# A nanobody against an I36 family peptidase inhibitor

A surface that mixes aromatic rings, charged groups and exposed backbone poses a conflicting problem for a binder. The rings offer hydrophobic contact, but any polar group covered along with them gives up its water and needs a new partner. Such a surface was the site here, on a peptidase inhibitor family I36 protein from Pseudonocardiaceae, and the binder was a 125-residue nanobody.

Target sequence: MRKNVMRALTAAGTAIAAIGLSMTPADAATGWDRCPNTYFCLFSGANGQGTIAYFHVGSPNLAGQGIDNAATSFWNRTVDNAFSLCDGYNGLEPHLTSVFFGAKGNLDPSVDNRASSVVQGPFNCHY

Starting nanobody: QVQLVESGGGSVQAGGSLRLSCVASGDTGADFIMGWFRQAPGKEREGVAALGLRRGKPYYADSVKGRFTVSLDNAKNTVYLQMNSLKPEDTALYYCAAFGLVRTSSGQLYQKEYWGQGTQVTVSA

A model of the two together, with the target as the first chain:
């Protein structure tokens, strides 16, 4: 056990399969370029670092992408869309902020680590 | 660094019209988005309309489409909200807001939001 910690544990335990092979972990360290063109991307770290999630239309529950209450930076690579970051699940209010096409940067500290859903449209969180 | 001042609010009967103005001063940058939000008593603030200072199609909330028009006068750094066919449900405090990216000295970009103090719109039945 004390042997080679990095060998199997991380790699296979839970099929974090990505484990040895997924290569994704290495890319996760590099930041912004992981955001596919034409997508809206959220990142759990500043400056495109950490876990990435990306969407064409949004997500009713960011836990499904592993980024609930964790979004810290964004890049909206869509041509002409905007997205609402909502504090509740399923687009539920309060509206945290809107991210318009082309915007790339960090969330203001007042809304950092709060989003639980993403809705297409700049004003579409519901109460 | 950006100051927003709204004007044009007031009282009007249902079916009437008002035009709100928002004058921006300071460093607004060419890629800022400006828009209008409103808050009625006892309700959460909601978005009404927005547009980019450079380019882009205007955005409207479903409840105001066809009745409200957002527009920009770049020469005056002023965003307008033309409100037609007003309903009592449009009664609210209307805020101008601006969203833009600001680069820090370390080169990082942060989205900043700037808000005006609001202008009251009251629509009587």
């Amino acid at each position: 056990m004390r042997k080679n910690v990095m060998r199997a544990l991380t790699a296979a335990g839970t099929a974090i399969a990505a484990i040895g092979l997924s290569m994704t972990p290495a890319d996760a360290a590099t930041g912004w370029d992981r955001c596919p063109n034409t997508y809206f991307c959220l990142f759990s770290g500043a400056n495109g670092q950490g876990t990435i999630a990306y969407f064409h239309v949004g997500s009713p529950n960011l836990a499904g992408q592993g980024i609930d209450n964790a979004a810290t930076s964004f890049w909206n690579r869509t041509v002409d869309n905007a997205f609402s970051l909502c504090d509740g699940y399923n687009g539920l209010e309060p509206h945290l902020t809107s991210v318009f096409f082309g915007a790339k940067g960090n969330l203001d500290p007042s809304v950092d680590n709060r989003a639980s859903s993403v809705v297409q449209g700049p004003f579409n969180c519901h109460y | 660094q950006v100051q927003l001042v709204e004007s044009g609010g007031g009282s009007v009967q249902a079916g009437g019209s008002l035009r709100l103005s928002c004058v921006a001063s300071g460093d607004t940058g060419a890629d800022f988005i400006m828009g209008w939000f409103r808050q009625a008593p006892g309700k959460e603030r909601e978005g009404v309309a927005a547009l980019g200072l450079r380019r882009g199609k205007p955005y409207y909330a479903d409840s105001v489409k066809g009745r409200f028009t957002v527009s920009l006068d770049n020469a005056k750094n002023t965003v307008y909200l033309q409100m037609n066919s007003l309903k009592p449900e449009d009664t609210a405090l209307y805020y101008c807001a601006a969203f833009g990216l600001v680069r820090t000295s370390s080169g990082q970009l942060y989205q900043k939001e700037y808000w005006g103090q609001g202008t009251q719109v009251t629509v009587s039945a």

Residues are numbered sequentially along each chain, without an antibody numbering scheme. Every structure and every verdict on binding came from computation, and none from measurement.

In the starting model, the nanobody's CDR3 lay against strands bearing target residues F74, T97, S98 and N106, and formed a salt bridge to target D108. CDR1, CDR2 and the framework met target F100 and the loop residues D80, P122 and F123. Each candidate added mutations to the current lead, initially the starting nanobody, and was compared with it.

## Candidate 1: G52A and Q111L

Binder G52, in CDR2, had no steady contact with the target. Q111, in CDR3, packed against target F74, hydrogen-bonded to T97 and the S98 backbone, and paired its backbone with that of N106. With G52A and Q111L, the predicted hold on the target tightened, and this candidate became the current lead.

A52 rested against target F101, as did binder K57, while binder R55 gained a hydrogen bond to the target's V79 backbone. L111 gave up the bonds to T97 and S98, but packed against F74 and T97 and kept the backbone pairing. Added nonpolar contact probably helped, although neither mutation could be credited separately.

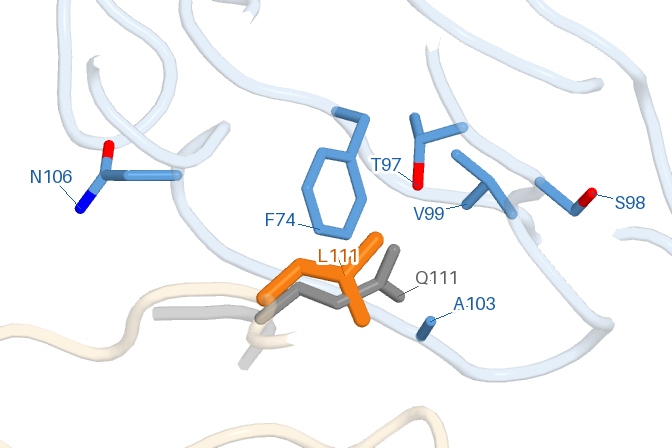
Q111L beside target F74, T97, S98 and N106, with the old side chain in gray, the new one in orange and target residues in blue. Throughout, dashed lines are the polar contacts of just the one model drawn; the text follows the consensus of the predictions, so the two can differ.

## Candidate 2: I33S

Binder I33, in CDR1, lay against target F100. By the model's reckoning, the I33S variant was about as good a binder as the current lead, which stayed in place.

Serine still reached F100, and binder F99 settled against target S98. The bulk of isoleucine was apparently dispensable here.

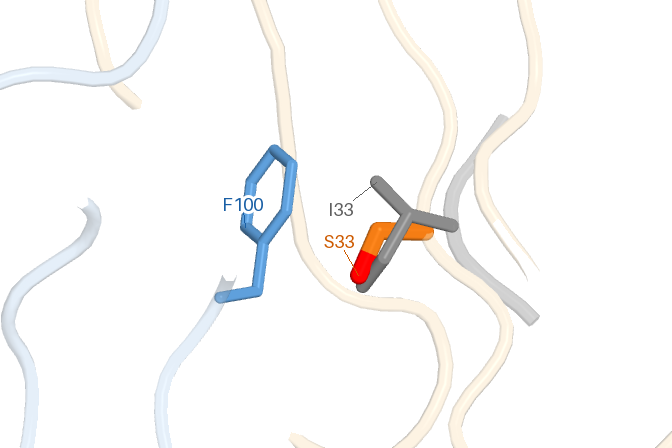
I33S beside target F100.

## Candidate 3: Y59K

Binder Y59, in CDR2, hydrogen-bonded to the backbone of target D80 and packed against A82, F100, F101 and P122. Introduced into the current lead, Y59K produced a predicted loss in binding and was dropped.

Lysine only grazed D80, and binder K57 lost both its salt bridge to D80 and its contact with F101. A flexible, charged chain was probably a poor substitute for a flat ring among these nonpolar groups, even with an acid nearby.

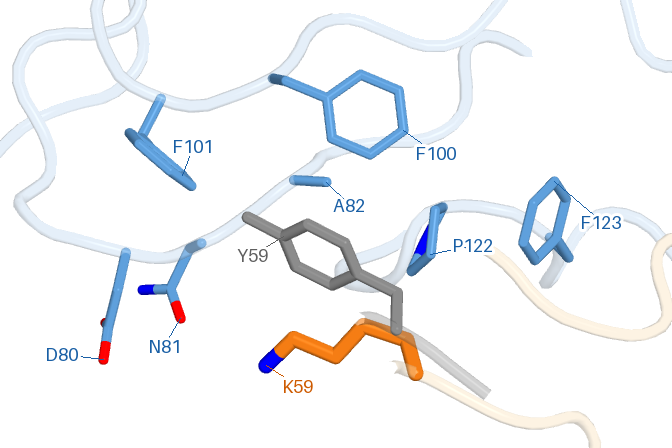
Y59K among target D80, A82, F100, F101 and P122.

## Candidate 4: F99D

Binder F99, in CDR3, made only glancing contact with target T97 and S98. Against the current lead, the F99D variant was predicted to be far weaker.

No reliable pose emerged, so there were no contacts to explain the loss. One possibility was that a short, charged side chain shed its water without finding a partner.

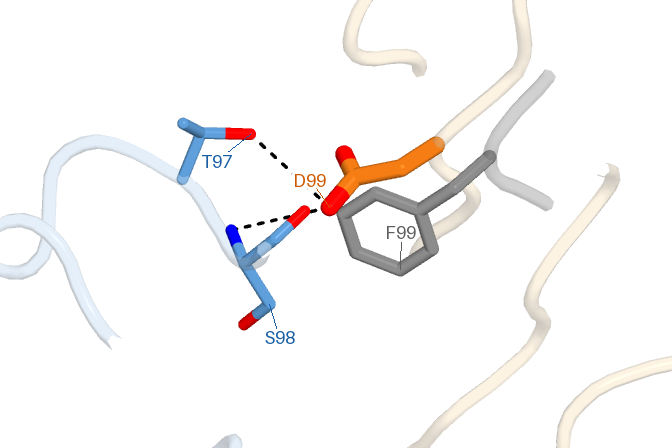
F99D near target T97 and S98.

## Candidate 5: Q108S and L111P

In CDR3, binder Q108 brushed target N47 and N106, while L111 packed against F74 and T97 and paired with the N106 backbone. The model indicated that Q108S with L111P greatly weakened the interface.

The complex could not be placed with confidence. Proline lacks an amide hydrogen and restricts the backbone, so it plausibly disrupted the pairing with N106, though a contribution from Q108S could not be excluded.

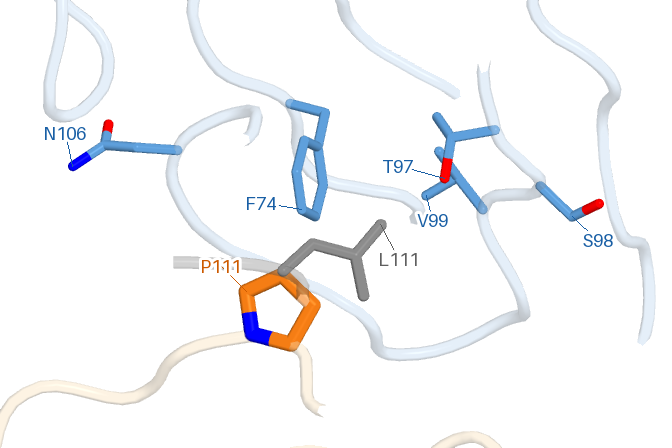
L111P near target F74, T97 and N106.

## Candidate 6: Q108E and Y110V

Binder Q108 lay just within reach of target N47 and N106, and Y110, also in CDR3, rested on target N106 and P109. With Q108E and Y110V, the computed hold on the target was essentially unchanged, and the current lead was kept.

Binder E108 hydrogen-bonded to N47 and N106, V110 packed against target D108, and binder K57 gained a bond to the D80 backbone. The new bonds may only have repaid the cost of removing water from polar groups, or the two mutations may have offset each other.

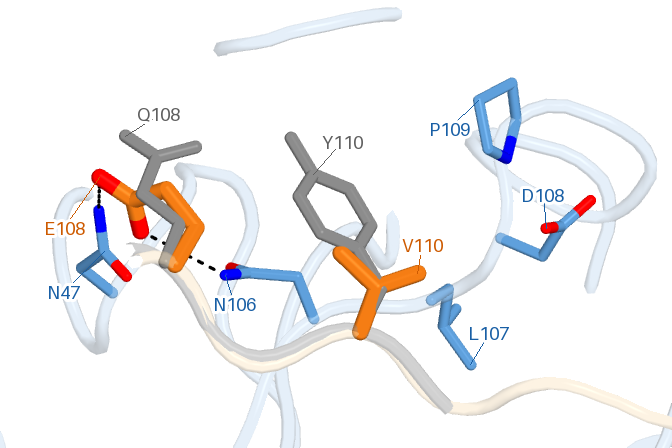
Q108E and Y110V near target N47, N106, D108 and P109.

## Candidate 7: F99Q

Binder F99 still had only marginal contact with target T97 and S98. By the model's reckoning, the F99Q variant was a stronger binder, and it became the current lead.

Glutamine hydrogen-bonded to T97 and the S98 backbone, the partners that Q111 had once served, although binder L101 lost contact with target F74. A neutral amide can both donate and accept hydrogen bonds, which likely suited this polar stretch of strand better than a phenyl ring or the shorter, charged aspartate.

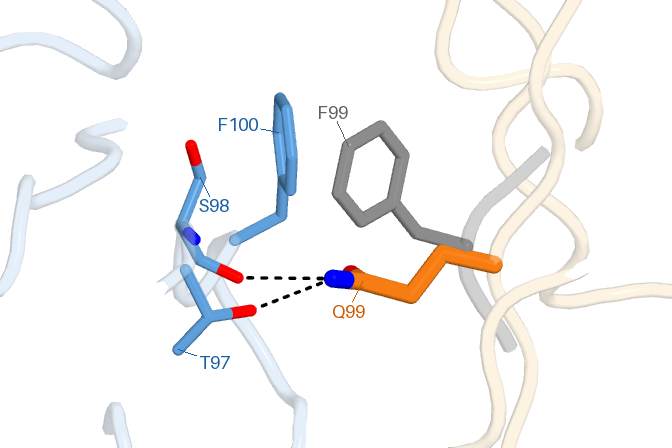
F99Q beside target T97, S98 and F100.

## Candidate 8: Y59W

Binder Y59 held its bond to the target's D80 backbone and its packing against A82, F100, F101 and P122. Placed in the current lead, Y59W produced a large predicted loss in binding.

The model found no dependable arrangement of the two chains. Aromatic character alone seemed insufficient, perhaps because the indole was too broad and lacked tyrosine's hydroxyl.

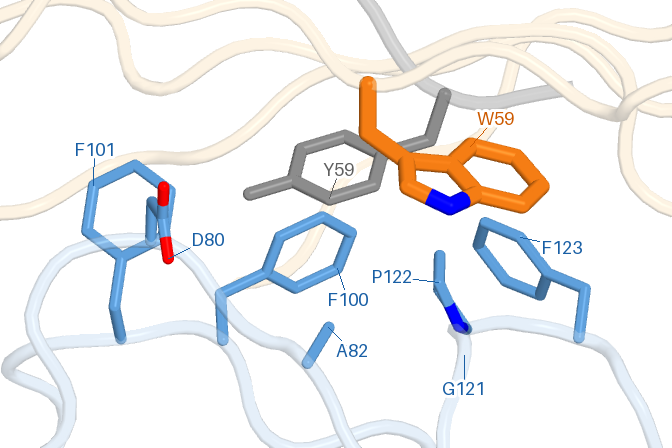
Y59W among target D80, A82, F100, F101 and P122.

## Candidate 9: K57G

Binder K57, in CDR2, packed against target D80 and F101 and formed a salt bridge with D80. Compared with the current lead, the K57G variant was computed to be weaker.

Glycine made no lasting contact, and binder Y59 lost both its bond to D80 and its packing on F101. Lysine therefore appeared to supply a complementary charge and to steady its neighbour, though glycine's flexibility may also have loosened the loop.

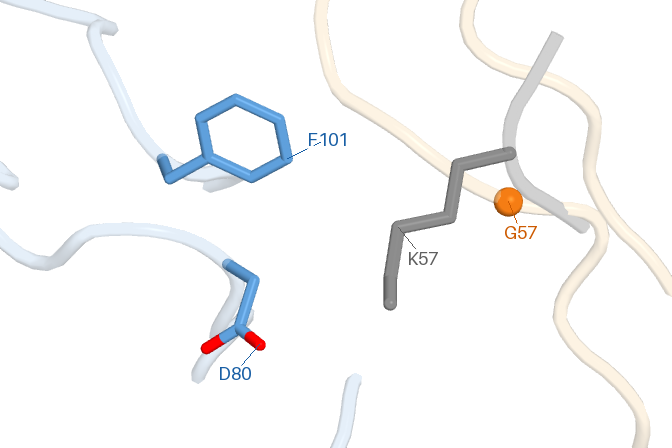
K57G beside target D80 and F101.

## Candidate 10: Y59S and L111V

Binder Y59 spanned the target's D80 backbone and nearby nonpolar side chains, while L111 touched F74 and paired with the N106 backbone. According to the model, Y59S with L111V severely weakened the interface.

The predicted pose was too uncertain to interpret. Serine kept a hydroxyl but had neither tyrosine's reach nor its ring, and valine was shorter than leucine, so either could have been responsible.

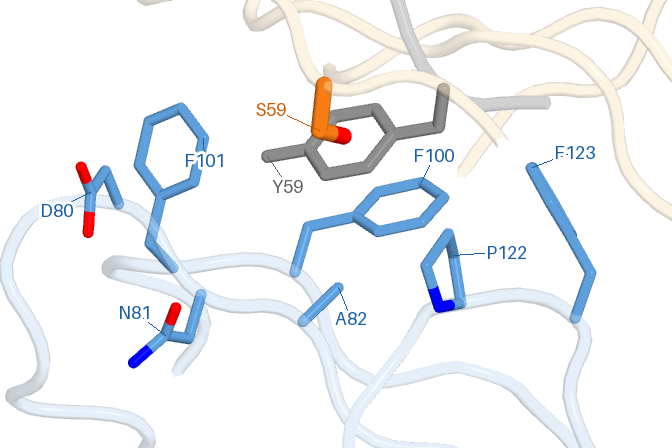
Y59S among target D80, A82, F100, F101 and P122.

## Candidate 11: Y110V

Binder Y110 packed against target N106. With Y110V alone, the predicted hold on the target tightened greatly, and this candidate became the current lead.

Valine packed against target D108, and binder L101 regained target F74. A compact, β-branched residue favors an extended backbone and may have helped CDR3 lie along the target strand, although these modest contact changes hardly explained so large a gain. The same mutation had brought no net gain in candidate 6, so its benefit may have been masked there by Q108E or may have depended on Q99.

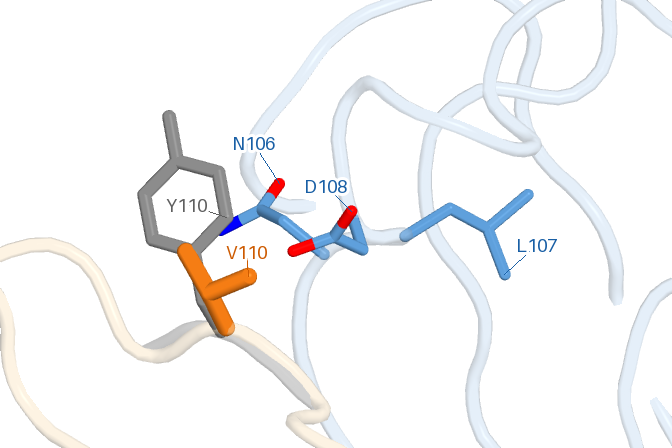
Y110V beside target N106, L107 and D108.

## Candidate 12: L101R

Binder L101, in CDR3, packed against target F74 and K104. The model rated the L101R variant a much weaker binder than the current lead.

Arginine lost F74 and scarcely reached K104, and a new bond from binder K57 to the D80 backbone did not compensate. A positive charge was probably ill suited to a place between a phenyl ring and a lysine.

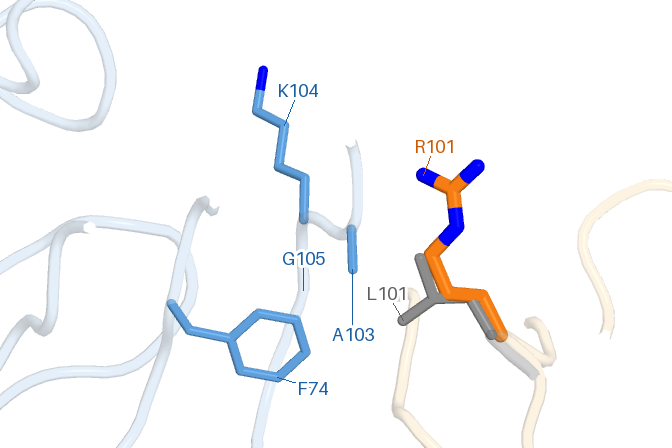
L101R near target F74, A103 and K104.

## Candidate 13: A52Y and Y59L

Binder A52 touched target F101, while Y59 bonded to the D80 backbone and packed against F100, F101 and P122. Introduced together into the current lead, A52Y and Y59L produced a steep fall in predicted binding.

Y52 packed against F101 and bonded to its backbone, but L59 retained only F100 and P122, and binder R55 lost target V79 and F101. Leucine's inability to bond to D80 was a likely cause, although the bulk of Y52 may also have displaced CDR2.

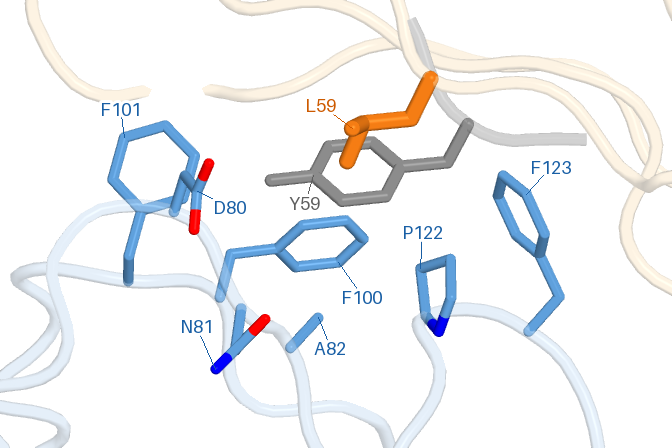
Y59L among target D80, F100, F101 and P122.

## Candidate 14: Y59H and E113W

Binder Y59 engaged target D80, F100, F101 and P122, and E113, in CDR3, hydrogen-bonded to target T97. Set against the current lead, the variant with Y59H and E113W was predicted to be far weaker.

H59 kept F100 and P122 but lost D80 and F101. W113 still bonded to T97, yet binder Q99 lost its own bond to T97, and binder L101 left F74. Histidine may have been too short and tryptophan too crowding, but their effects could not be separated.

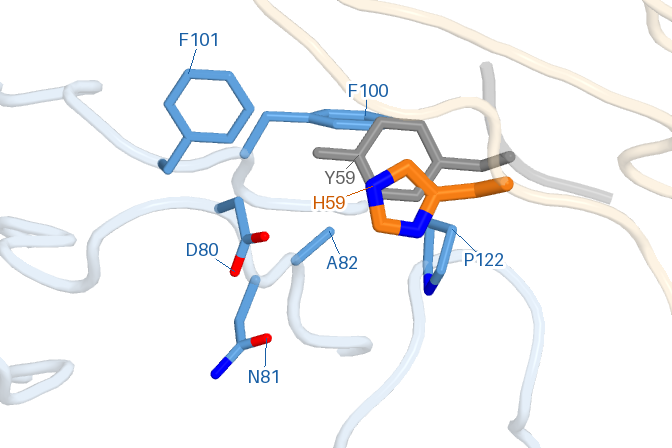
Y59H among target D80, F100, F101 and P122.

## Candidate 15: L109Q

Binder L109, in CDR3, used its backbone to hydrogen-bond with target N106. In the model, L109Q left the interface about as strong as before, and the current lead was retained.

Glutamine made the same bonds, presumably because they required only the binder's main chain.

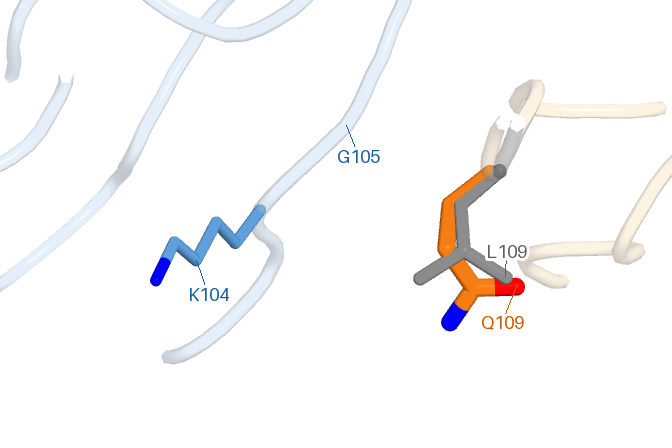
L109Q near target K104 and G105.

## Candidate 16: L109Y

Binder L109 again met target N106 through its backbone. With L109Y, the modelled hold on the target loosened, and the mutation was dropped.

The bonds to N106 persisted, so the contacts did not explain the loss. A rigid ring may have been harder to accommodate than leucine or glutamine.

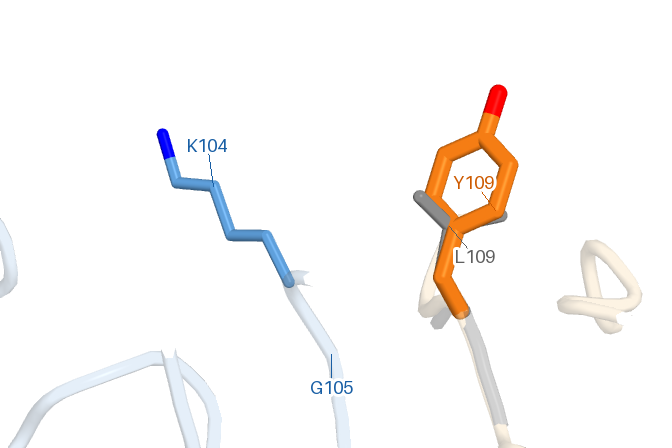
L109Y near target K104 and G105.

## The design with G52A, F99Q, Y110V and Q111L

The best design overall was candidate 11, which carried these four mutations. Its interface was modelled with confidence, and its predicted binding was far stronger than that of the starting nanobody.

Final sequence: QVQLVESGGGSVQAGGSLRLSCVASGDTGADFIMGWFRQAPGKEREGVAALALRRGKPYYADSVKGRFTVSLDNAKNTVYLQMNSLKPEDTALYYCAAQGLVRTSSGQLVLKEYWGQGTQVTVSA

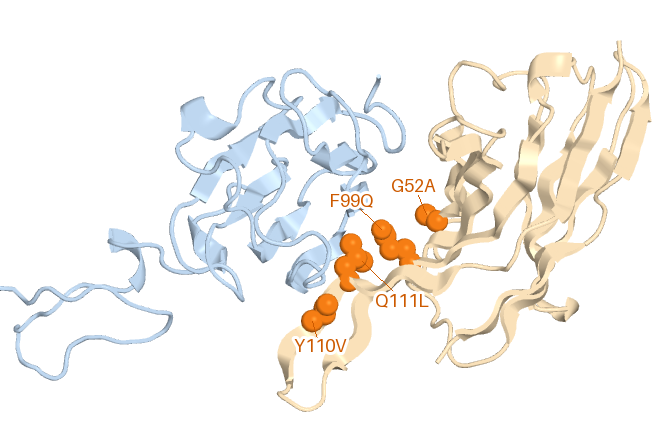
The whole final complex, with the target in pale blue, the binder in pale orange and the side chains that differ from the start as orange spheres.

## What the target asked of a binder

Around target D80, F100 and F101, the predictions favored tyrosine at binder position 59, with a ring for packing and a hydroxyl to reach the D80 backbone. Every candidate that replaced it fared worse, although only lysine and tryptophan were tried alone. Lysine at binder position 57 complemented D80, and alanine at 52, beside F101, was favored jointly with leucine at 111.

Along the target strands, the predictions favored a neutral amide at binder position 99 for T97 and S98, leucines at 101 and 111 against F74, and a compact valine at 110, at least alongside Q99 and Q108. The backbones of binder residues 109 and 111 paired with target N106, while binder K112 and E113 supplied polar contacts to target D108 and T97.

Binder position 33 tolerated serine, and 109 tolerated glutamine. The predictions argued against glycine at 57, aspartate at 99, arginine at 101, tyrosine at 109 and, less certainly, proline at 111.